Editing a minibinder against a plasmid stabilization protein

A phenylalanine on a beta strand lies at the heart of the binding site on the target, a plasmid stabilization system protein from the Microgenomates group. Structures and effects alike come from comparing computed models, and none is measured.

Target sequence: MSEIDEPIYHVFFTKTSHKQYQKLDKLTQKKVDKAILRLQESPNQPNTERLVGHPEAGYRYRIGNYRMLFDIYPDNEIYILHIWPRGKDYKK

Starting minibinder, 94 residues: LPLPPLPPNRIYFIYLEYDEEEEKVYYYIAYTDSDGRLQQLTEERELPPGETVRAIVRALRRAARRQGVPVAVRTVTPFDDERDRRRLRRLLRR

Backbone model:
Amino acid sequence: MSEIDEPIYHVFFTKTSHKQYQKLDKLTQKKVDKAILRLQESPNQPNTERLVGHPEAGYRYRIGNYRMLFDIYPDNEIYILHIWPRGKDYKK
Amino acid sequence: LPLPPLPPNRIYFIYLEYDEEEEKVYYYIAYTDSDGRLQQLTEERELPPGETVRAIVRALRRAARRQGVPVAVRTVTPFDDERDRRRLRRLLRR
């Protein structure tokens, strides 16, 4: 049995979300980093909202003036799809 | 997995690449230095069949533990399309 620290959920960036992350200022990057640490334990967080019928993603995580959109896949994998300013993700 | 010494207090990125013709996955590990520039830690390597990204993450965290330094690891996929993500996930299953 491995005694390696392994998060419950593994969080992946897409090509797009990684670029969006890299363009954020350092303070916002730190907030995203903390959000990812929380998602690595569970997607069921106070800041998480399920988006029913949303074409871009199944879930949204609130980070100050930004929203981090993500999907959950089998085997505890989370894909960060976008990190957008509030208001940009307003769609049905 | 041989790794050079890990700079402390960095976020390490595992970049995945996919060769469609050979149906092979490759990876390399990088980090952002204090100036915000991306520094490649390893050269590109093939991810052997049956090996997982989780195994690479474990190796990085183990190396960090041996050095007594905290590290955070993120994985970056080469795709934005859901179909390509699902295909990649099938290739990465143990």
């Amino acid at each position: 049995m491995s005694e390696i620290d392994e998060p419950i959920y593994h969080v992946f960036f897409t090509k797009t979300s990684h670029k969006q992350y890299q363009k954020l200022d350092k303070l916002t990057q730190k907030k995203v980093d903390k959000a990812i640490l929380r998602l690595q334990e569970s997607p069921n967080q106070p800041n998480t909202e399920r988006l029913v019928g949303h074409p871009e993603a199944g879930y949204r995580y609130r980070i100050g003036n930004y929203r981090m959109l993500f999907d959950i896949y089998p085997d505890n994998e989370i894909y960060i799809l976008h990190i957008w300013p509030r208001g940009k993700d307003y769609k049905k | 997995l041989p790794l050079p010494p890990l700079p402390p207090n960095r976020i390490y990125f595992i970049y995945l690449e996919y060769d469609e013709e050979e149906e092979k996955v490759y990876y390399y590990i990088a980090y952002t230095d204090s100036d915000g520039r991306l520094q490649q830690l390893t050269e590109e390597r093939e991810l052997p069949p049956g090996e997982t990204v989780r195994a690479i993450v474990r190796a990085l965290r183990r190396a960090a533990r041996r050095q007594g330094v905290p590290v955070a690891v993120r994985t970056v996929t080469p795709f934005d399309d859901e179909r390509d993500r699902r295909r990649l996930r099938r290739l990465l299953r143990r």

That residue, target Phe13, pairs through its backbone with the binder's fourth strand, while the binder's two helices offer arginines to acidic target loops. Each variant is compared with the parent sequence, the best design up to that point, and every edit is in the binder.

The first variant combines Arg58Glu, Thr77Ala and Arg89Trp, and predicted binding is weaker. The helical arginines formed salt bridges with target Glu6 and Glu77, while loop residue Thr77 lay against target Phe12. Losing charge complementarity may matter, but the variant cannot be docked reliably and no edit is isolated.

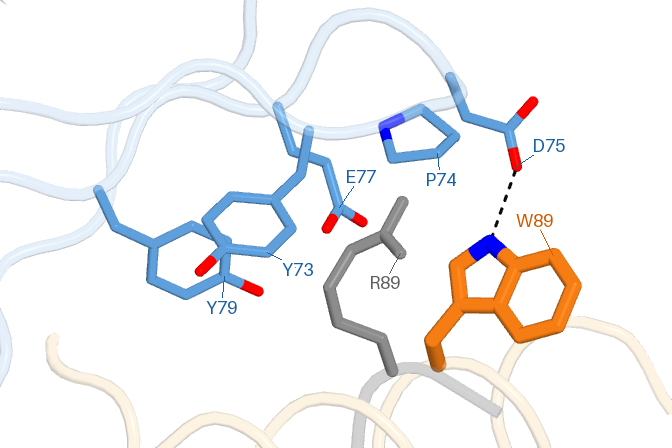
Arg89Trp near target Tyr73, Glu77 and Tyr79, with the old side chain gray, the new one orange and target residues blue. In every panel, a dashed line is a polar contact in that particular model; the discussion ignores those that don't recur across predictions.

Thr75Ser, in the fourth strand, has a large positive predicted effect and gives the new parent sequence. Serine keeps the contact with target Phe12 and the backbone pairing with target Phe13, and hydrogen-bonds to target His10, which binder Arg54 no longer does. Shedding a methyl group perhaps lets the hydroxyl reach the histidine.

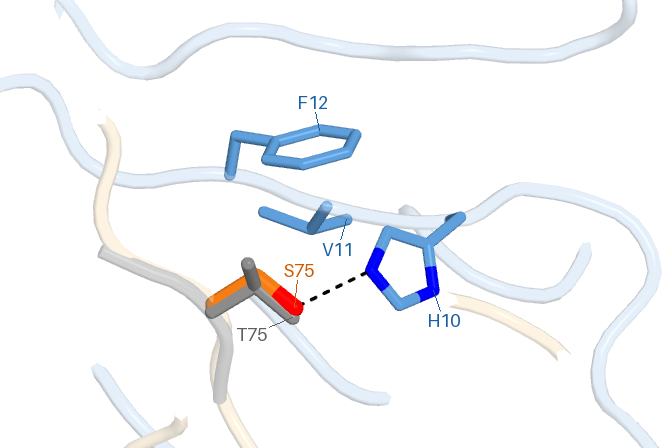
Thr75Ser beside target His10, Val11 and Phe12.

With Ala72Arg, earlier in that strand, predicted affinity decreases sharply. The alanine had no persistent partner and the variant's placement is uncertain, leaving the loss unexplained.

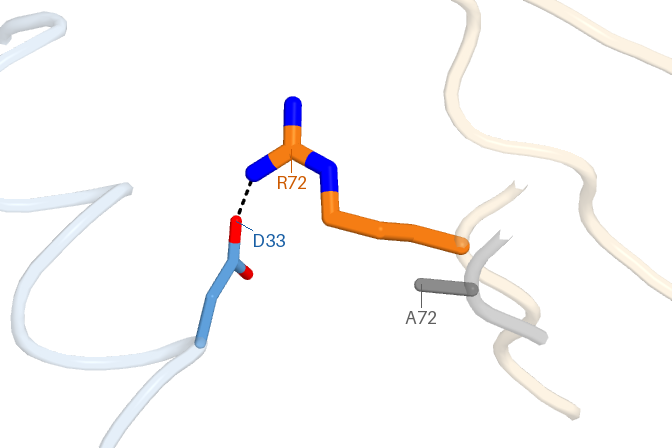
Ala72Arg near target Asp33.

Arg74Tyr, also in the fourth strand, is expected to hurt considerably. The ring still rests against target Phe13 and Ile36, but the salt bridge to target Asp33 disappears, as does the bond from binder Ser75 to target His10. These losses seem to outweigh new bonds elsewhere in this background.

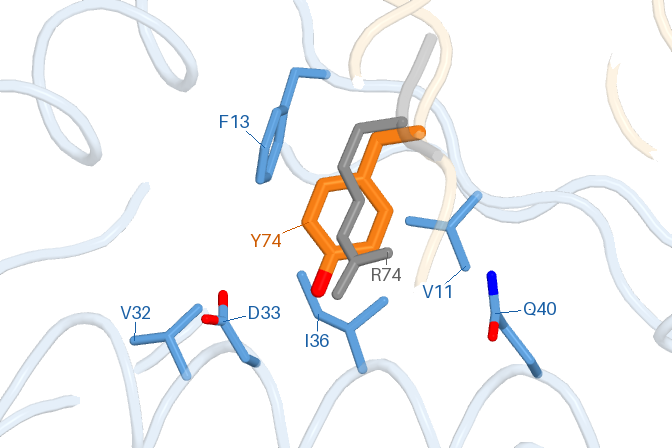
Arg74Tyr among target Phe13, Asp33 and Ile36.

A variant carrying the strand edits Ile11Val, Leu38Glu and Ser75Gly is predicted to bind much more weakly. Ile11 leaned on target Asp33, Leu38 had no lasting contact, and Ser75 bonded to target His10. Glycine lacks that hydroxyl and favors strands poorly, but without a dependable model of the complex the cause stays open.

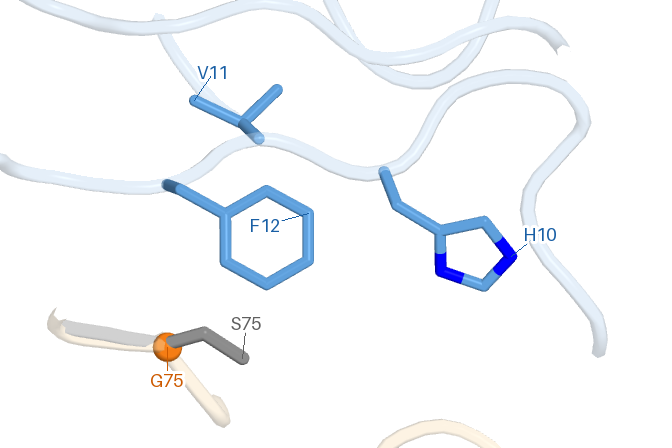
Ser75Gly beside target His10, Val11 and Phe12.

For Ile11Val alone, the predicted effect is strongly negative. The shorter side chain in the first strand only grazes target Asp33, suggesting that isoleucine's extra reach matters.

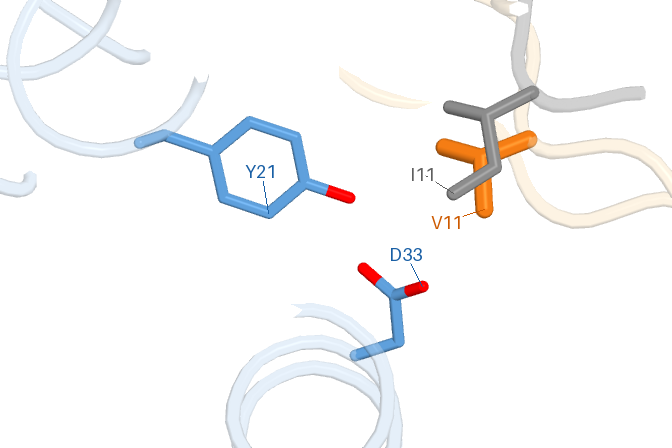
Ile11Val near target Tyr21 and Asp33.

Arg83Glu, in the second helix, makes predicted binding far weaker. Neither side chain engages the target consistently, so contacts do not account for the result.

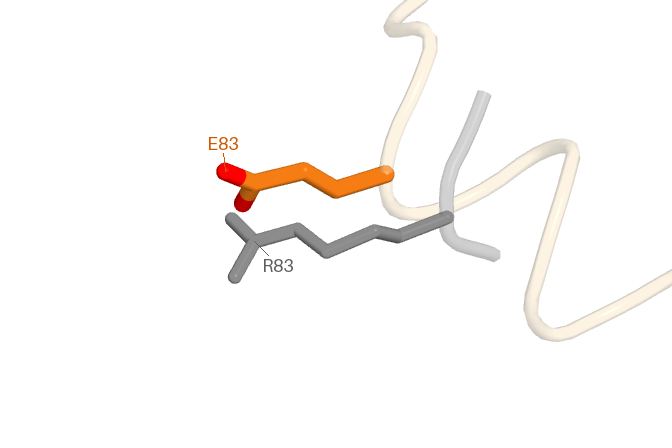
Arg83Glu, with no target residue close enough to be drawn.

When Arg61Lys and Arg93Gln are combined, predicted affinity decreases steeply. In the first helix Arg61 lay against target Pro7, and in the second Arg93 formed a salt bridge with target Asp75. Neutral glutamine cannot replace that ion pair, although the binding mode becomes uncertain and either edit could be responsible.

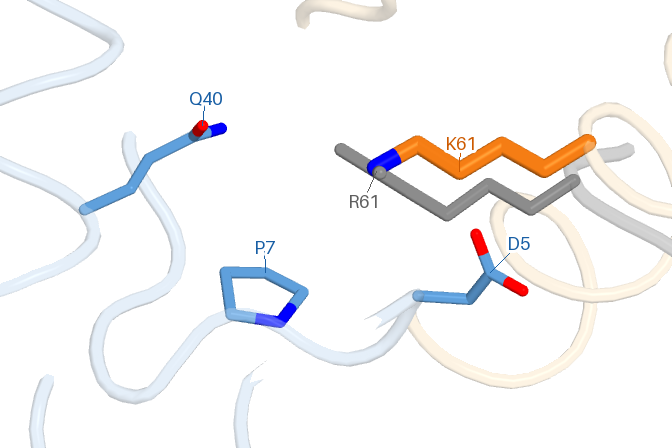
Arg61Lys near target Asp5, Pro7 and Gln40.

Glu82Phe, in the second helix, is expected to hurt greatly. The ring settles against target Tyr73, which glutamate only brushed, but binder Arg58 loses its salt bridge to target Glu6. The aromatic contact may come at the cost of shifting the binder.

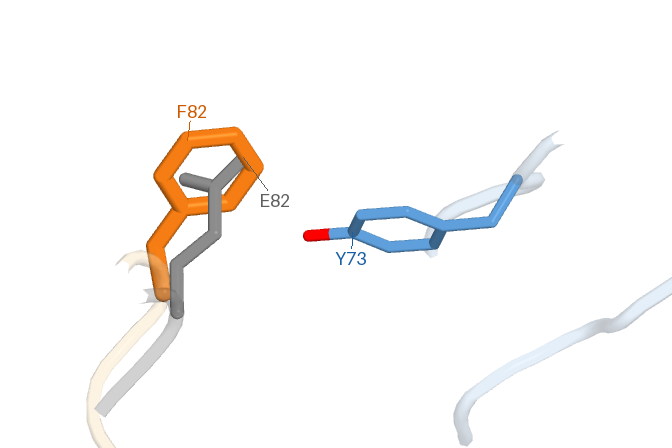
Glu82Phe beside target Tyr73.

Ser75Ala is predicted to bind far more weakly. Alanine removes just the hydroxyl that bonded to target His10, which points to that group's importance, though no trustworthy arrangement emerges for the variant.

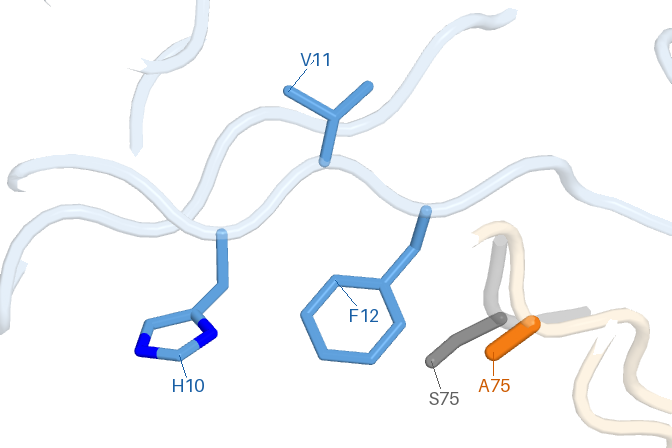
Ser75Ala beside target His10, Val11 and Phe12.

Together, Arg58Tyr, Arg74Pro and Pro78Phe have a large negative predicted effect. The arginines paired with target Glu6 and Asp33, while loop residue Pro78 skimmed target Lys15. Both charges go, and proline could distort the pairing strand, but the complex is too poorly defined to separate these possibilities.

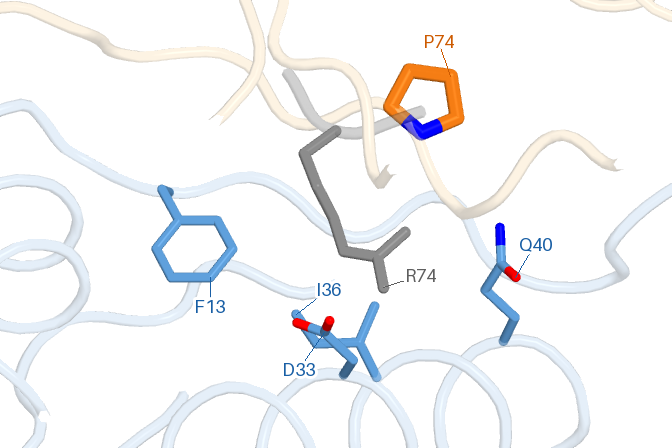
Arg74Pro near target Phe13, Asp33 and Ile36.

With Arg74Tyr, Thr77Leu and Phe79Gly, predicted binding is stronger, and all three edits enter the parent sequence. Tyr74 now hydrogen-bonds to target Asp33 and adds Val11 to its contacts with target Phe13 and Ile36. In the following loop, Leu77 touches target Phe12 and Thr14 as well as Tyr79. Gly79 forms a backbone hydrogen bond with target Lys15, which phenylalanine scarcely reached. Since Arg74Tyr alone was unfavorable, the loop edits probably either supply the gain or help seat the tyrosine.

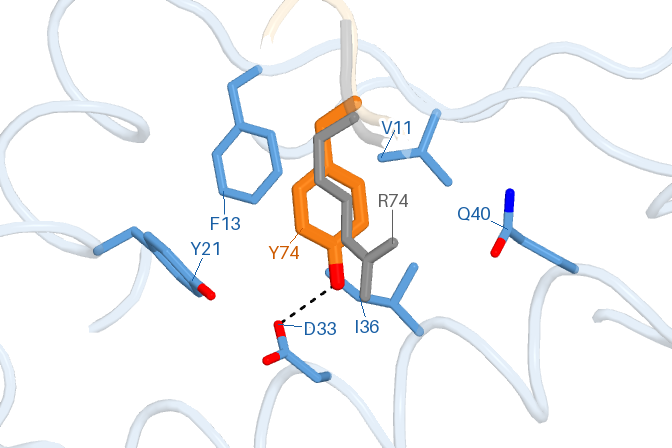
Arg74Tyr among target Val11, Phe13, Asp33 and Ile36.

Arg62Tyr with Ser75Leu lowers predicted affinity markedly. Position 62, in the first helix, gives up only a faint contact with target Ile4. Leu75 preserves the backbone pairing and meets target Phe12, but cannot hydrogen-bond to target His10, and binder Tyr74 loses target Val11. This fits a preference for a small hydroxyl at position 75, without isolating it.

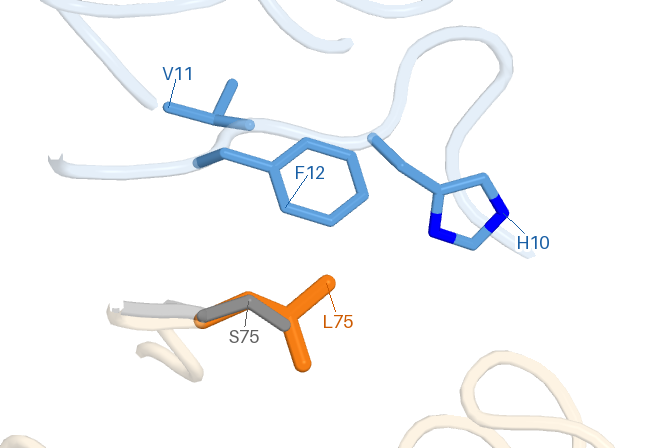
Ser75Leu beside target His10, Val11 and Phe12.

The pairing of Val53Leu and Ala72Arg is expected to help, and it becomes the parent sequence. From the first helix, leucine reaches target His10 and Phe12, where valine only glanced off the histidine. Arg72 lies against target Asp33 without a salt bridge. Better hydrophobic filling is a plausible explanation, but Val53Leu is not tested alone, and the arginine that was costly earlier now has different neighbors.

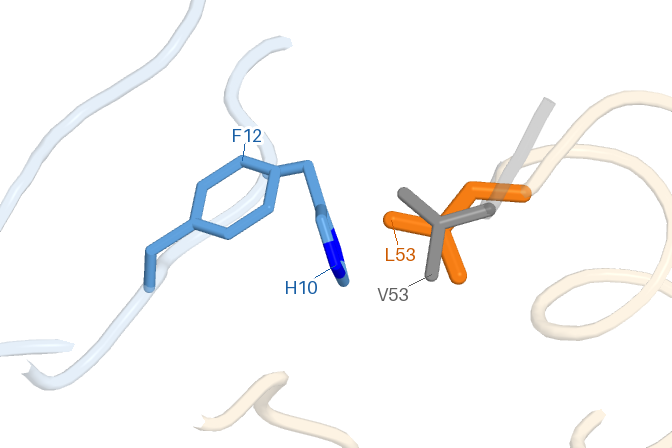
Val53Leu beside target His10 and Phe12.

Glu82Pro with Arg83Glu leaves predicted binding essentially unchanged, and neither is kept. A marginal contact with target Tyr73 goes, while binder Arg85 gains a salt bridge to target Asp71. The earlier penalty for Arg83Glu thus appears to depend on context.

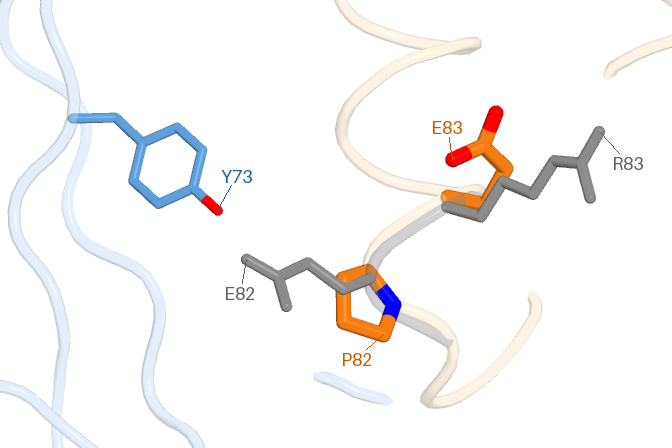
Glu82Pro and Arg83Glu near target Tyr73.

For Tyr15Arg with Arg83Glu, the predicted effect is negative. In the first strand, arginine reproduces tyrosine's hydrogen bond and close contact with target His18, and position 83 stays unengaged. However, binder Leu16, Arg54 and Arg72 lose contacts with target Phe12, Ile8 and Asp33, respectively, suggesting a wider shift that either edit might cause.

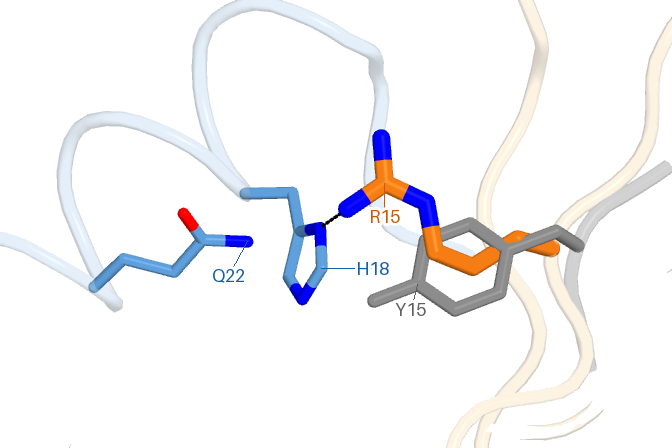
Tyr15Arg near target His18 and Gln22.

Thr32Leu with Pro70Asn makes no appreciable difference to predicted affinity, so the parent sequence stands. In the second strand, leucine exchanges a slight touch on target Gln22 for contact with target Tyr21, while loop position 70 has no regular partner either way.

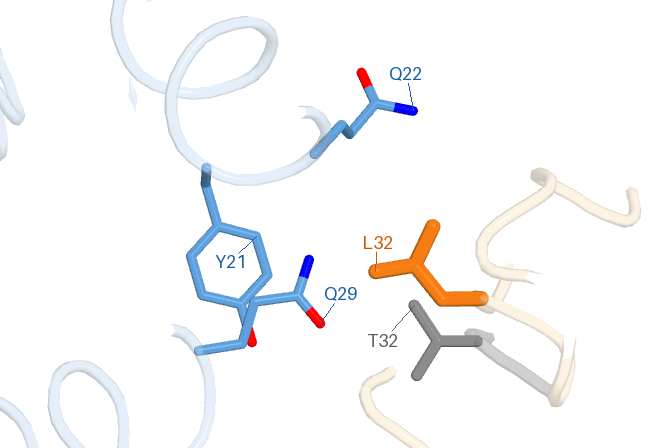
Thr32Leu near target Tyr21, Gln22 and Gln29.

Ser34Asp, Glu82Pro and Arg83Glu together have a neutral predicted effect and are not retained. Loop residue Ser34 had a backbone hydrogen bond to target Lys26, whereas aspartate hardly reaches that lysine despite its opposite charge. The salt bridge from binder Arg85 to target Asp71 reappears.

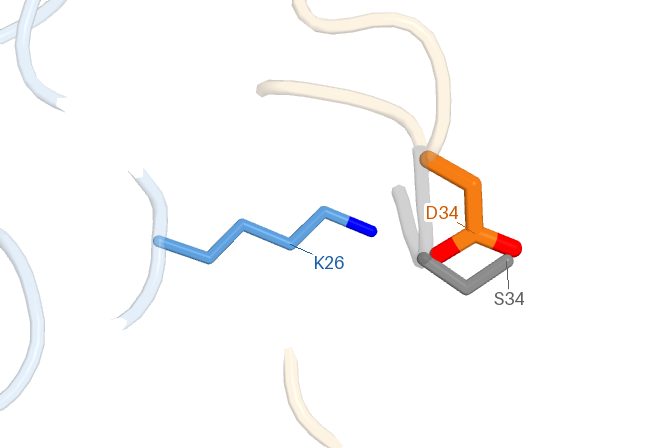
Ser34Asp near target Lys26.

The best design overall carries Val53Leu, Ala72Arg, Arg74Tyr, Thr75Ser, Thr77Leu and Phe79Gly. It is predicted to bind much more tightly than the starting design, with a confidently modelled interface.

Final sequence: LPLPPLPPNRIYFIYLEYDEEEEKVYYYIAYTDSDGRLQQLTEERELPPGETLRAIVRALRRAARRQGVPVRVYSVLPGDDERDRRRLRRLLRR

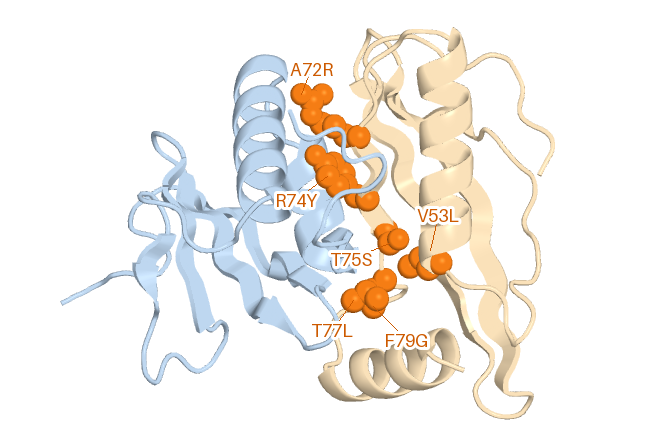
The final complex, with the target pale blue, the binder pale orange and side chains that differ from the start as orange spheres.

The predictions favor a binder that pairs its backbone along target Val11 to Lys15. The clearest preference is serine at binder position 75, small and able to hydrogen-bond to target His10. Around it, the favored combinations place leucines at 53 and 77 over target Phe12, tyrosine at 74 against target Phe13, Asp33 and Ile36, and glycine at 79 beside target Lys15. Binder Phe13 and Tyr15 cover target His18, and binder Asp80 bonds to target Thr14 and Thr16. The acidic loops appear to suit arginines, with binder positions 54, 58, 65, 89 and 93 facing target Asp5, Glu6, Asp75 and Glu77.

The models discourage removing the hydroxyl at binder position 75, shortening Ile11 or placing phenylalanine at 82. Replacing the loop-facing arginines also looks unfavorable, though this is seen only in combined edits. Tyr74 and Arg72 are favored only alongside their accompanying edits, and should not be assumed to help alone.